# A nanobody against excinuclease ABC subunit C

A phenylalanine lying in a β-strand, with other aromatic rings and a glutamate close by, marks this site on excinuclease ABC subunit C from Cytophagales, a DNA repair protein. The binder was a nanobody of 112 residues. All structures and binding effects described here were computed, and none was measured.

Target sequence, possibly a single domain: MDTFTVYILYSPTIDKFYIGYTSNIEQRLHFHNDSDKNKIWTKRGQPWEVFFTIQGLHKSQALKIEKYIKRMKSKKHIQELPNNPKSVEELKVKFR

Starting nanobody: EVQLVESGGGLVQAGGSLRLSCVASGITLSGLTLAWYRQPPGNERDWVATIFRSSTNYADSVKGRFTVSRDNAKNTLYLQMNSLEPEDTATYYCWDGYHQIWGQGTLVTVSS

Structure prediction before any mutation:
Amino acid sequence: MDTFTVYILYSPTIDKFYIGYTSNIEQRLHFHNDSDKNKIWTKRGQPWEVFFTIQGLHKSQALKIEKYIKRMKSKKHIQELPNNPKSVEELKVKFR
Amino acid sequence: EVQLVESGGGLVQAGGSLRLSCVASGITLSGLTLAWYRQPPGNERDWVATIFRSSTNYADSVKGRFTVSRDNAKNTLYLQMNSLEPEDTATYYCWDGYHQIWGQGTLVTVSS
């Protein structure tokens, strides 16, 4: 079974969060911070730091969790994710 | 290989202070989202405080009494606990939001 990670990055440069999913978080973070190869909007926000991850997911689970977090639309709600000890387990169960 | 190790717990009288430490090995704490949680006897683990960069957040029950901080040079997360109450009795855990791993915990007992 593939293992996927939902990740949330923060850019102090532009004060924004980026939400994505990947099967290789190290490679993906490297891409977002690569000034030459990154050609998407996240280039503007370099350097990116990992704010939060949810690991050990199936691909479909990761897609659904990523979409759910993107729907939050609030910087405050995203910032509060580490403060709710049950929310990650609830998401994993909900989108199992 | 990644480990978080808490220390600094013990027995203290109400009104007293303690400083907890969480030393990391196998990772660098700088830039990570880090938190303290606590598990009172017979209860579930509750959130205490979170630090990310220079931003800190606290549970209402500890706000004004506890301070979370980090020392990047020592790769250590701290929790300064002042004005301790018997209700603060718990095993305290540190947690990192990248690996979502826990330390083994350090017991704090506050006697009246």

Residues are numbered sequentially along each chain, without an antibody numbering scheme. Every change was made in the binder, and each mutant was compared with the working design, the best one up to that point. Both chains had an F52, so the two need to be kept apart.

At the start, binder T33 in CDR1 and F52 in CDR2 flanked target F51. CDR3 met the target strand around F52 and T53, while framework residues Y37 and W47 covered target P82, N83 and P85.

## 1. T50W + Y98M

Predicted affinity was lower with T50W + Y98M. In CDR2, W50 still hydrogen-bonded to target N83, as threonine had. In CDR3, M98 kept the backbone hydrogen bonds and the contacts with target I25 and V50, but no longer lay against T53. Binder T33 also lost touch with target P82. Despite small gains elsewhere, the bulkier tryptophan or the loss of the flat tyrosine ring may have loosened the fit.

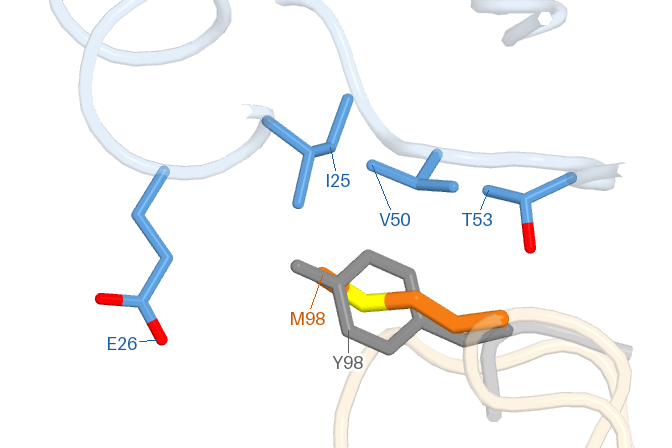
Y98M near target I25, V50 and T53, with the old side chain gray, the new one orange and target residues blue. Dashes in these pictures mark polar contacts in a single prediction; the discussion ignores those that don't recur across predictions.

## 2. Q100H

Q100H was predicted to stabilize the complex. At this CDR3 position, histidine preserved glutamine's hydrogen bond to the backbone of target T53 and added contact with target F52. An imidazole can hydrogen-bond while offering a flat face to its neighbors, which probably suited this partly aromatic surface. H100 entered the working design.

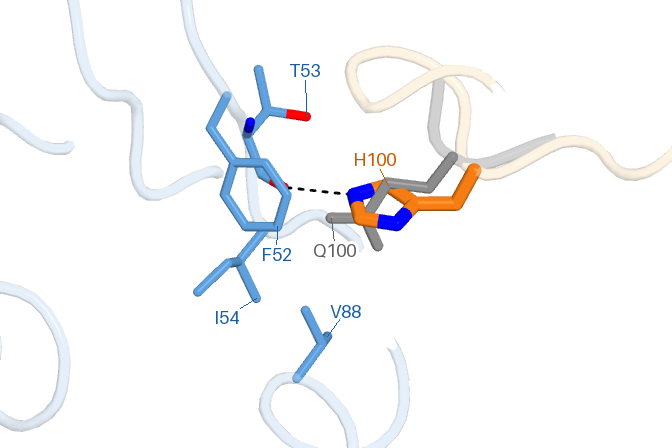
Q100H beside target F52, T53 and I54.

## 3. T33S + H100L

T33S + H100L ranked much lower, and the mutant could not be placed reliably on the target. Binder T33 had hydrogen-bonded to the backbone of target F51 while nestling against F51 and P82. Serine retained the hydroxyl but lacked the methyl group, and leucine could not supply H100's side-chain hydrogen bond. Either loss could have been responsible.

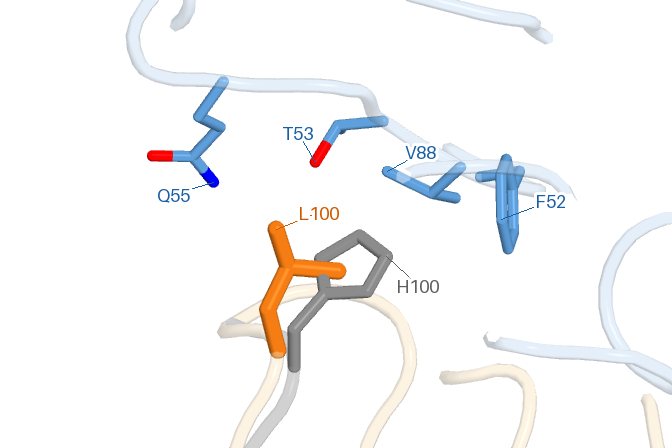
H100L laid onto the earlier design's pose, near target F52, T53 and Q55.

## 4. T33W

On its own, T33W was expected to hurt badly. No dependable binding mode emerged. The indole was probably too large for the space between target F51 and P82, and it removed the small hydroxyl group suited to reaching the target backbone.

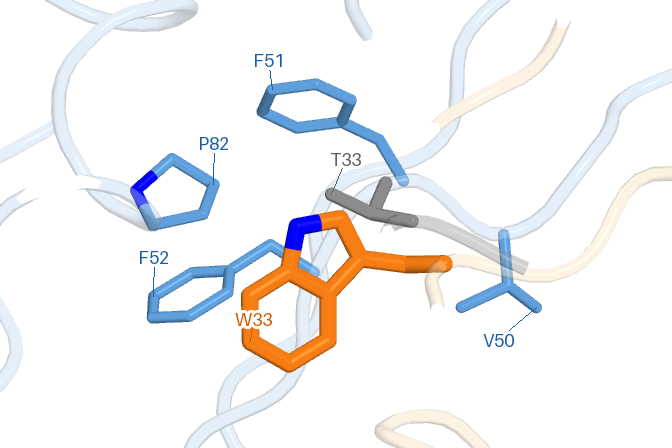
T33W with target F51, F52 and P82.

## 5. T33Y + W95F

The predicted effect of T33Y + W95F was strongly negative, and the arrangement of the complex was uncertain. Tyrosine put another large ring at position 33, with its hydroxyl far beyond threonine's. In CDR3, phenylalanine shortened the side chain with which W95 had spanned target F52 and P82. Crowding and lost coverage were both plausible causes.

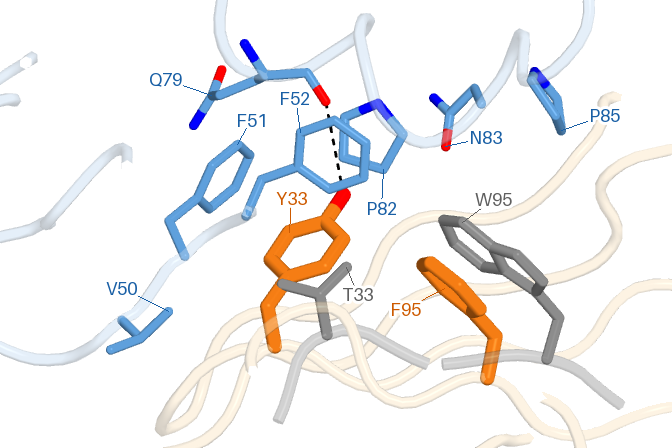
T33Y + W95F around target F51, F52 and P82.

## 6. F52Y + Y98E

F52Y + Y98E was predicted to destabilize the complex severely. With no trustworthy model, only the old contacts offered clues. Binder F52 had rested against target Y10 and F51, where an added hydroxyl might have lacked a partner. Glutamate at 98 replaced a ring near target V50 with a negative charge, a poor match for a nonpolar patch.

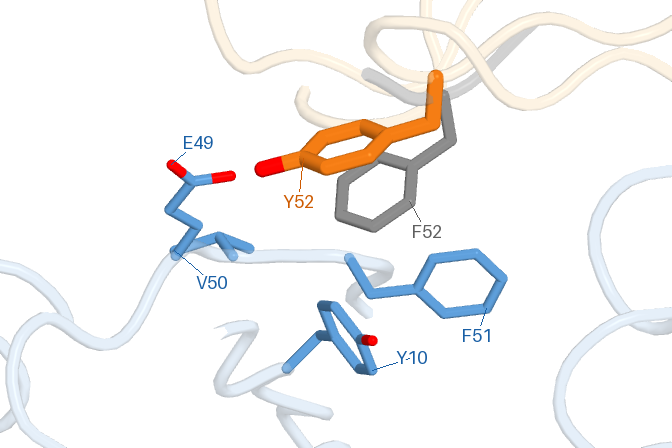
F52Y laid onto the earlier design's pose, near target Y10, E49 and F51.

## 7. H99R

H99R left predicted affinity essentially unchanged. Binder H99 in CDR3 had only grazed target Q55. Arginine also brushed target E26 but formed no salt bridge, while binder Y37 lost a hydrogen bond to the backbone of target N84. Bringing opposite charges near each other was apparently not enough, and the change was not kept.

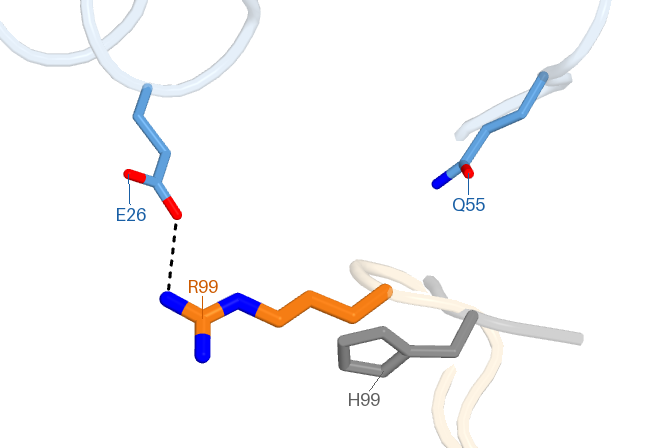
H99R beside target E26 and Q55.

## 8. F52L + W95F

Predicted affinity was far lower for F52L + W95F, whose position on the target remained unresolved. Both changes shrank hydrophobic side chains, one facing target Y10 and F51, the other target F52 and P82. Nonpolar character was conserved, so the loss probably reflected size and shape at one or both positions.

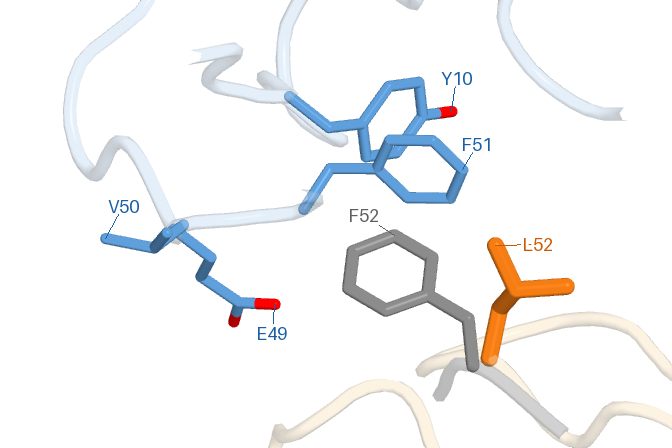
F52L laid onto the earlier design's pose, near target Y10 and F51.

## 9. S55T + H100Q

S55T + H100Q ranked lower. Neither serine nor threonine at CDR2 position 55 made a lasting contact with the target. Q100 held the hydrogen bond to the target T53 backbone but gave up the contact with target F52. Because this reversed the change in mutant 2, losing histidine was the likelier cause.

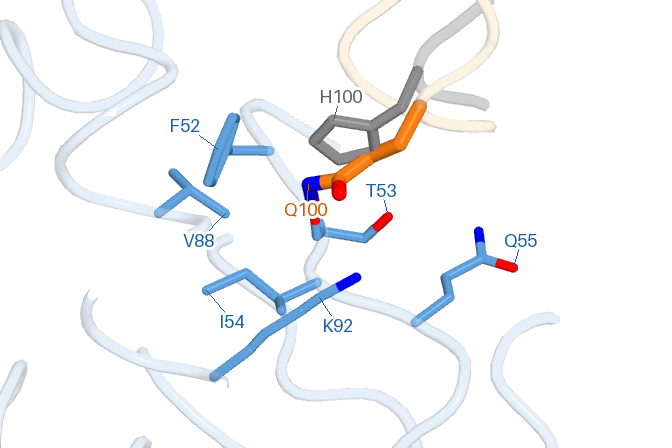
H100Q near target F52, T53 and Q55.

## 10. G31T + N57T

G31T + N57T was expected to help. In CDR1, T31 only skimmed target V50, as glycine had. In CDR2, T57 came lightly into contact with target N83, where asparagine had made no steady contact. These marginal contacts did not explain the gain, although threonine might have restricted loop motion. Both changes joined the working design.

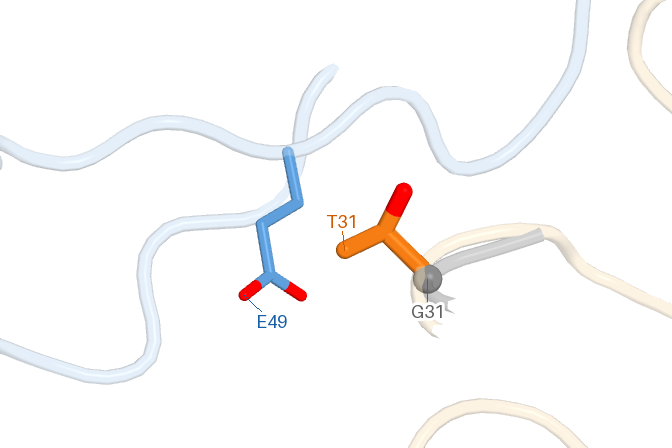
G31T beside target E49.

## 11. F52W + W95F

With F52W + W95F, the mutant ranked far below the working design. Binder W52 kept the contacts with target Y10 and F51 and reached F17 as well. Binder F95 still met target F52 but no longer P82. Elsewhere, binder Y37 lost its hold on target N84, and binder R53 fitted less closely against target E49. The extra aromatic contact evidently did not offset these losses.

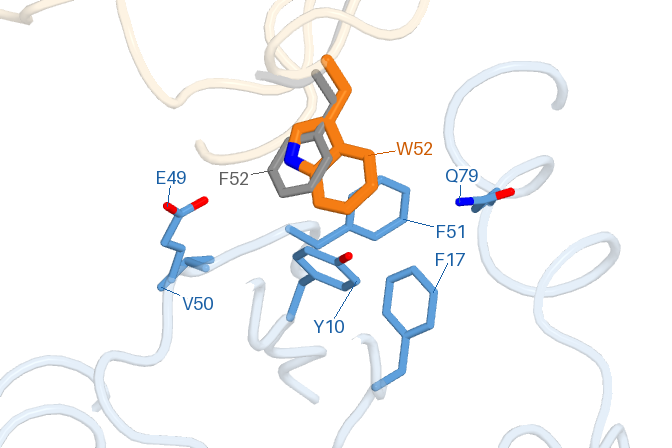
F52W among target Y10, F17 and F51.

## 12. F52L + Y98L

A large negative effect was predicted for F52L + Y98L, and no reliable complex was obtained. Leucine replaced the ring facing target Y10 and F51 and the ring lying over target I25, V50 and T53. Its shorter, branched shape may have covered these surfaces poorly, though the two changes could not be separated.

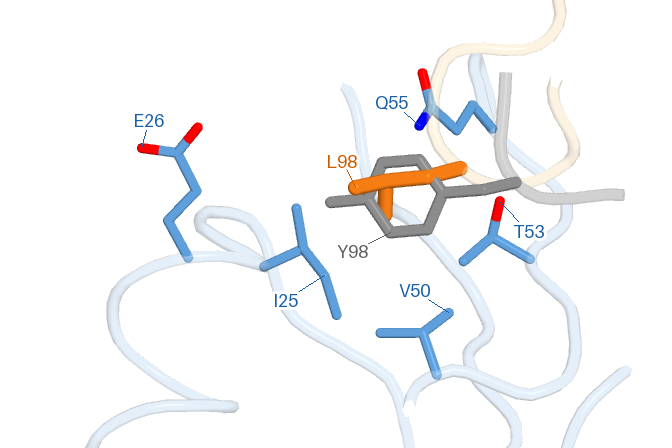
Y98L near target I25, V50 and T53.

## 13. T57I + G97L

T57I + G97L was predicted to destabilize the complex greatly, leaving the docking in doubt. Binder T57 had made only slight contact with target N83, whereas G97 in CDR3 had formed a backbone-to-backbone hydrogen bond with target T53. So close to the strand, leucine may have pushed the chains apart. A cost from isoleucine could not be excluded.

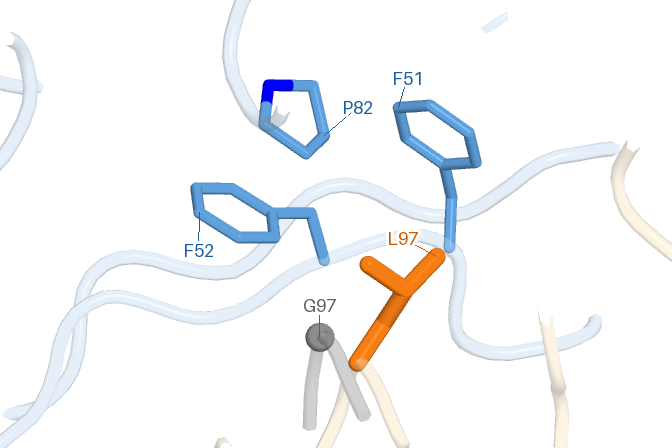
G97L near target F51, F52 and P82.

## 14. G97A + H99R

Predicted affinity was higher with G97A + H99R. Binder A97 set its methyl group against target F52, kept the backbone pairing with T53 and gained further hydrogen bonding to that residue. R99 now formed a salt bridge with target E26. Binder H100 added contacts with target T53 and Q55, and T31 with target E49, although Y37 lost target N84 and R53 lost some contact with target E49.

H99R alone had been neutral in an earlier background. Alanine may therefore have seated the loop so that arginine could pair with E26, but G97A was never tested alone. Both changes were carried forward.

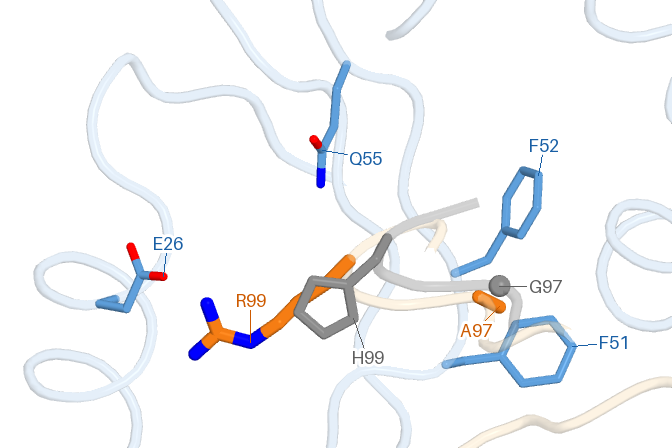
G97A + H99R with target E26, F52 and Q55.

## 15. R53L + T57N

R53L + T57N was expected to hurt considerably. In CDR2, R53 had stretched along target Y10 and P12 and formed a salt bridge with E49. Leucine retained only the Y10 contact, and binder A97 lost its backbone pairing with target T53. N57 grazed target N83 much as threonine had, so the missing charge and reach of arginine seemed the likelier explanation.

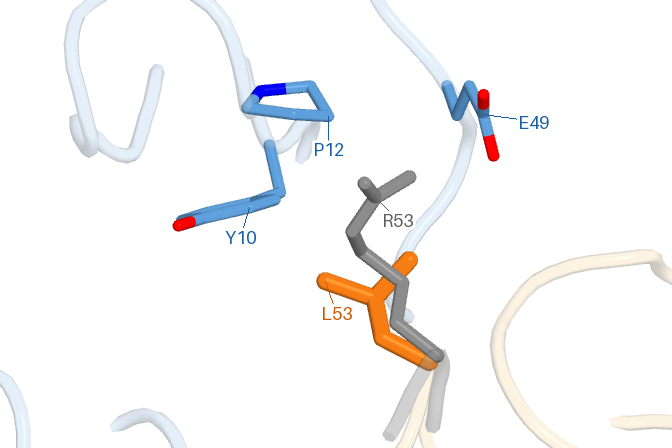
R53L near target Y10, P12 and E49.

## 16. H100Q

The predicted effect of H100Q was negative. Glutamine still bonded to the backbone of target T53, but lost histidine's additional hydrogen bond to T53 and its contact with target Q55. Histidine thus ranked above glutamine in two backgrounds with different contacts, suggesting that its rigid, polar ring fitted this stretch of the target better.

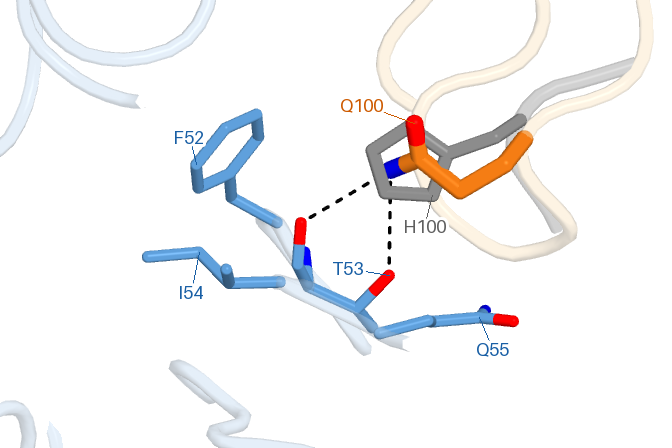
H100Q beside target F52, T53 and Q55.

## 17. T33V + F52L

T33V + F52L had much lower predicted affinity. Valine, nearly the same shape as threonine, stayed against target F51 and P82 but could not hydrogen-bond to the F51 backbone. Binder L52 kept target F51 but lost Y10, as did binder R53. New contacts from binder L32 to target F51 and binder Y98 to target E26 did not compensate. Both the missing hydroxyl and the missing ring may have mattered.

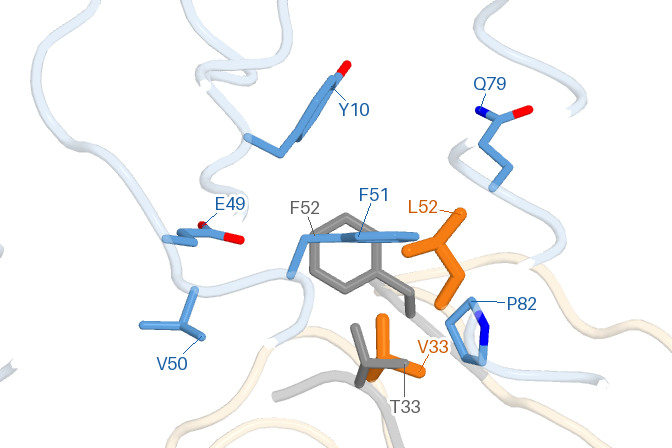
T33V + F52L with target Y10, F51 and P82.

## What the target wants from a binder

The best design was mutant 14, which carried G31T, N57T, G97A, H99R and Q100H relative to the start. It ranked far higher than the starting nanobody, and its interface was predicted with confidence.

Final nanobody: EVQLVESGGGLVQAGGSLRLSCVASGITLSTLTLAWYRQPPGNERDWVATIFRSSTTYADSVKGRFTVSRDNAKNTLYLQMNSLEPEDTATYYCWDAYRHIWGQGTLVTVSS

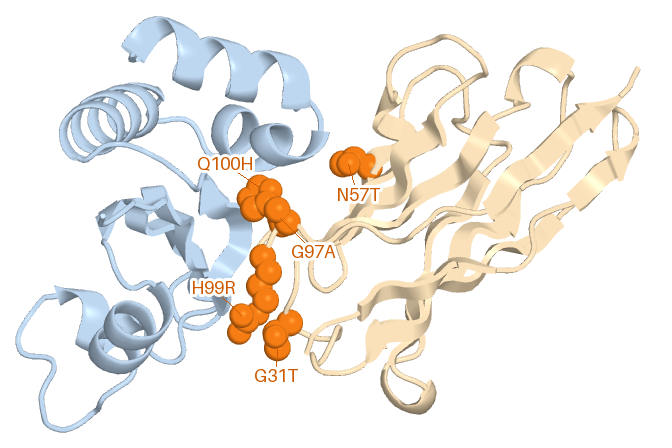
The final complex, with the target pale blue, the binder pale orange and the side chains that differ from the start shown as orange spheres.

The predictions favored a binder that hydrogen-bonded to the target backbone at F51 and T53 and covered the nonpolar surface around it. Binder position 33 suited threonine, compact and able to hydrogen-bond. Binder F52 covered target Y10 and F51, W95 spanned target F52 and P82, and Y98 lay over target I25 and V50. Every mutant altering these rings ranked lower, though always with a second change present.

In CDR3, the predictions favored a small alanine at 97 together with arginine at 99 facing target E26, and histidine at 100 beside target T53 and Q55. Binder R53 supplied a positive charge for target E49, while Y37, W47 and T50 engaged the target segment from P82 to P85. Threonines at 31 and 57 were favored as a pair, for unclear reasons.

The predictions argued most directly against tryptophan at 33 and glutamine at 100. On the less certain evidence of paired changes, they also discouraged bulk at 97, removing the hydroxyl at 33 or the charge at 53, and reshaping the binder's aromatic side chains at 52, 95 and 98.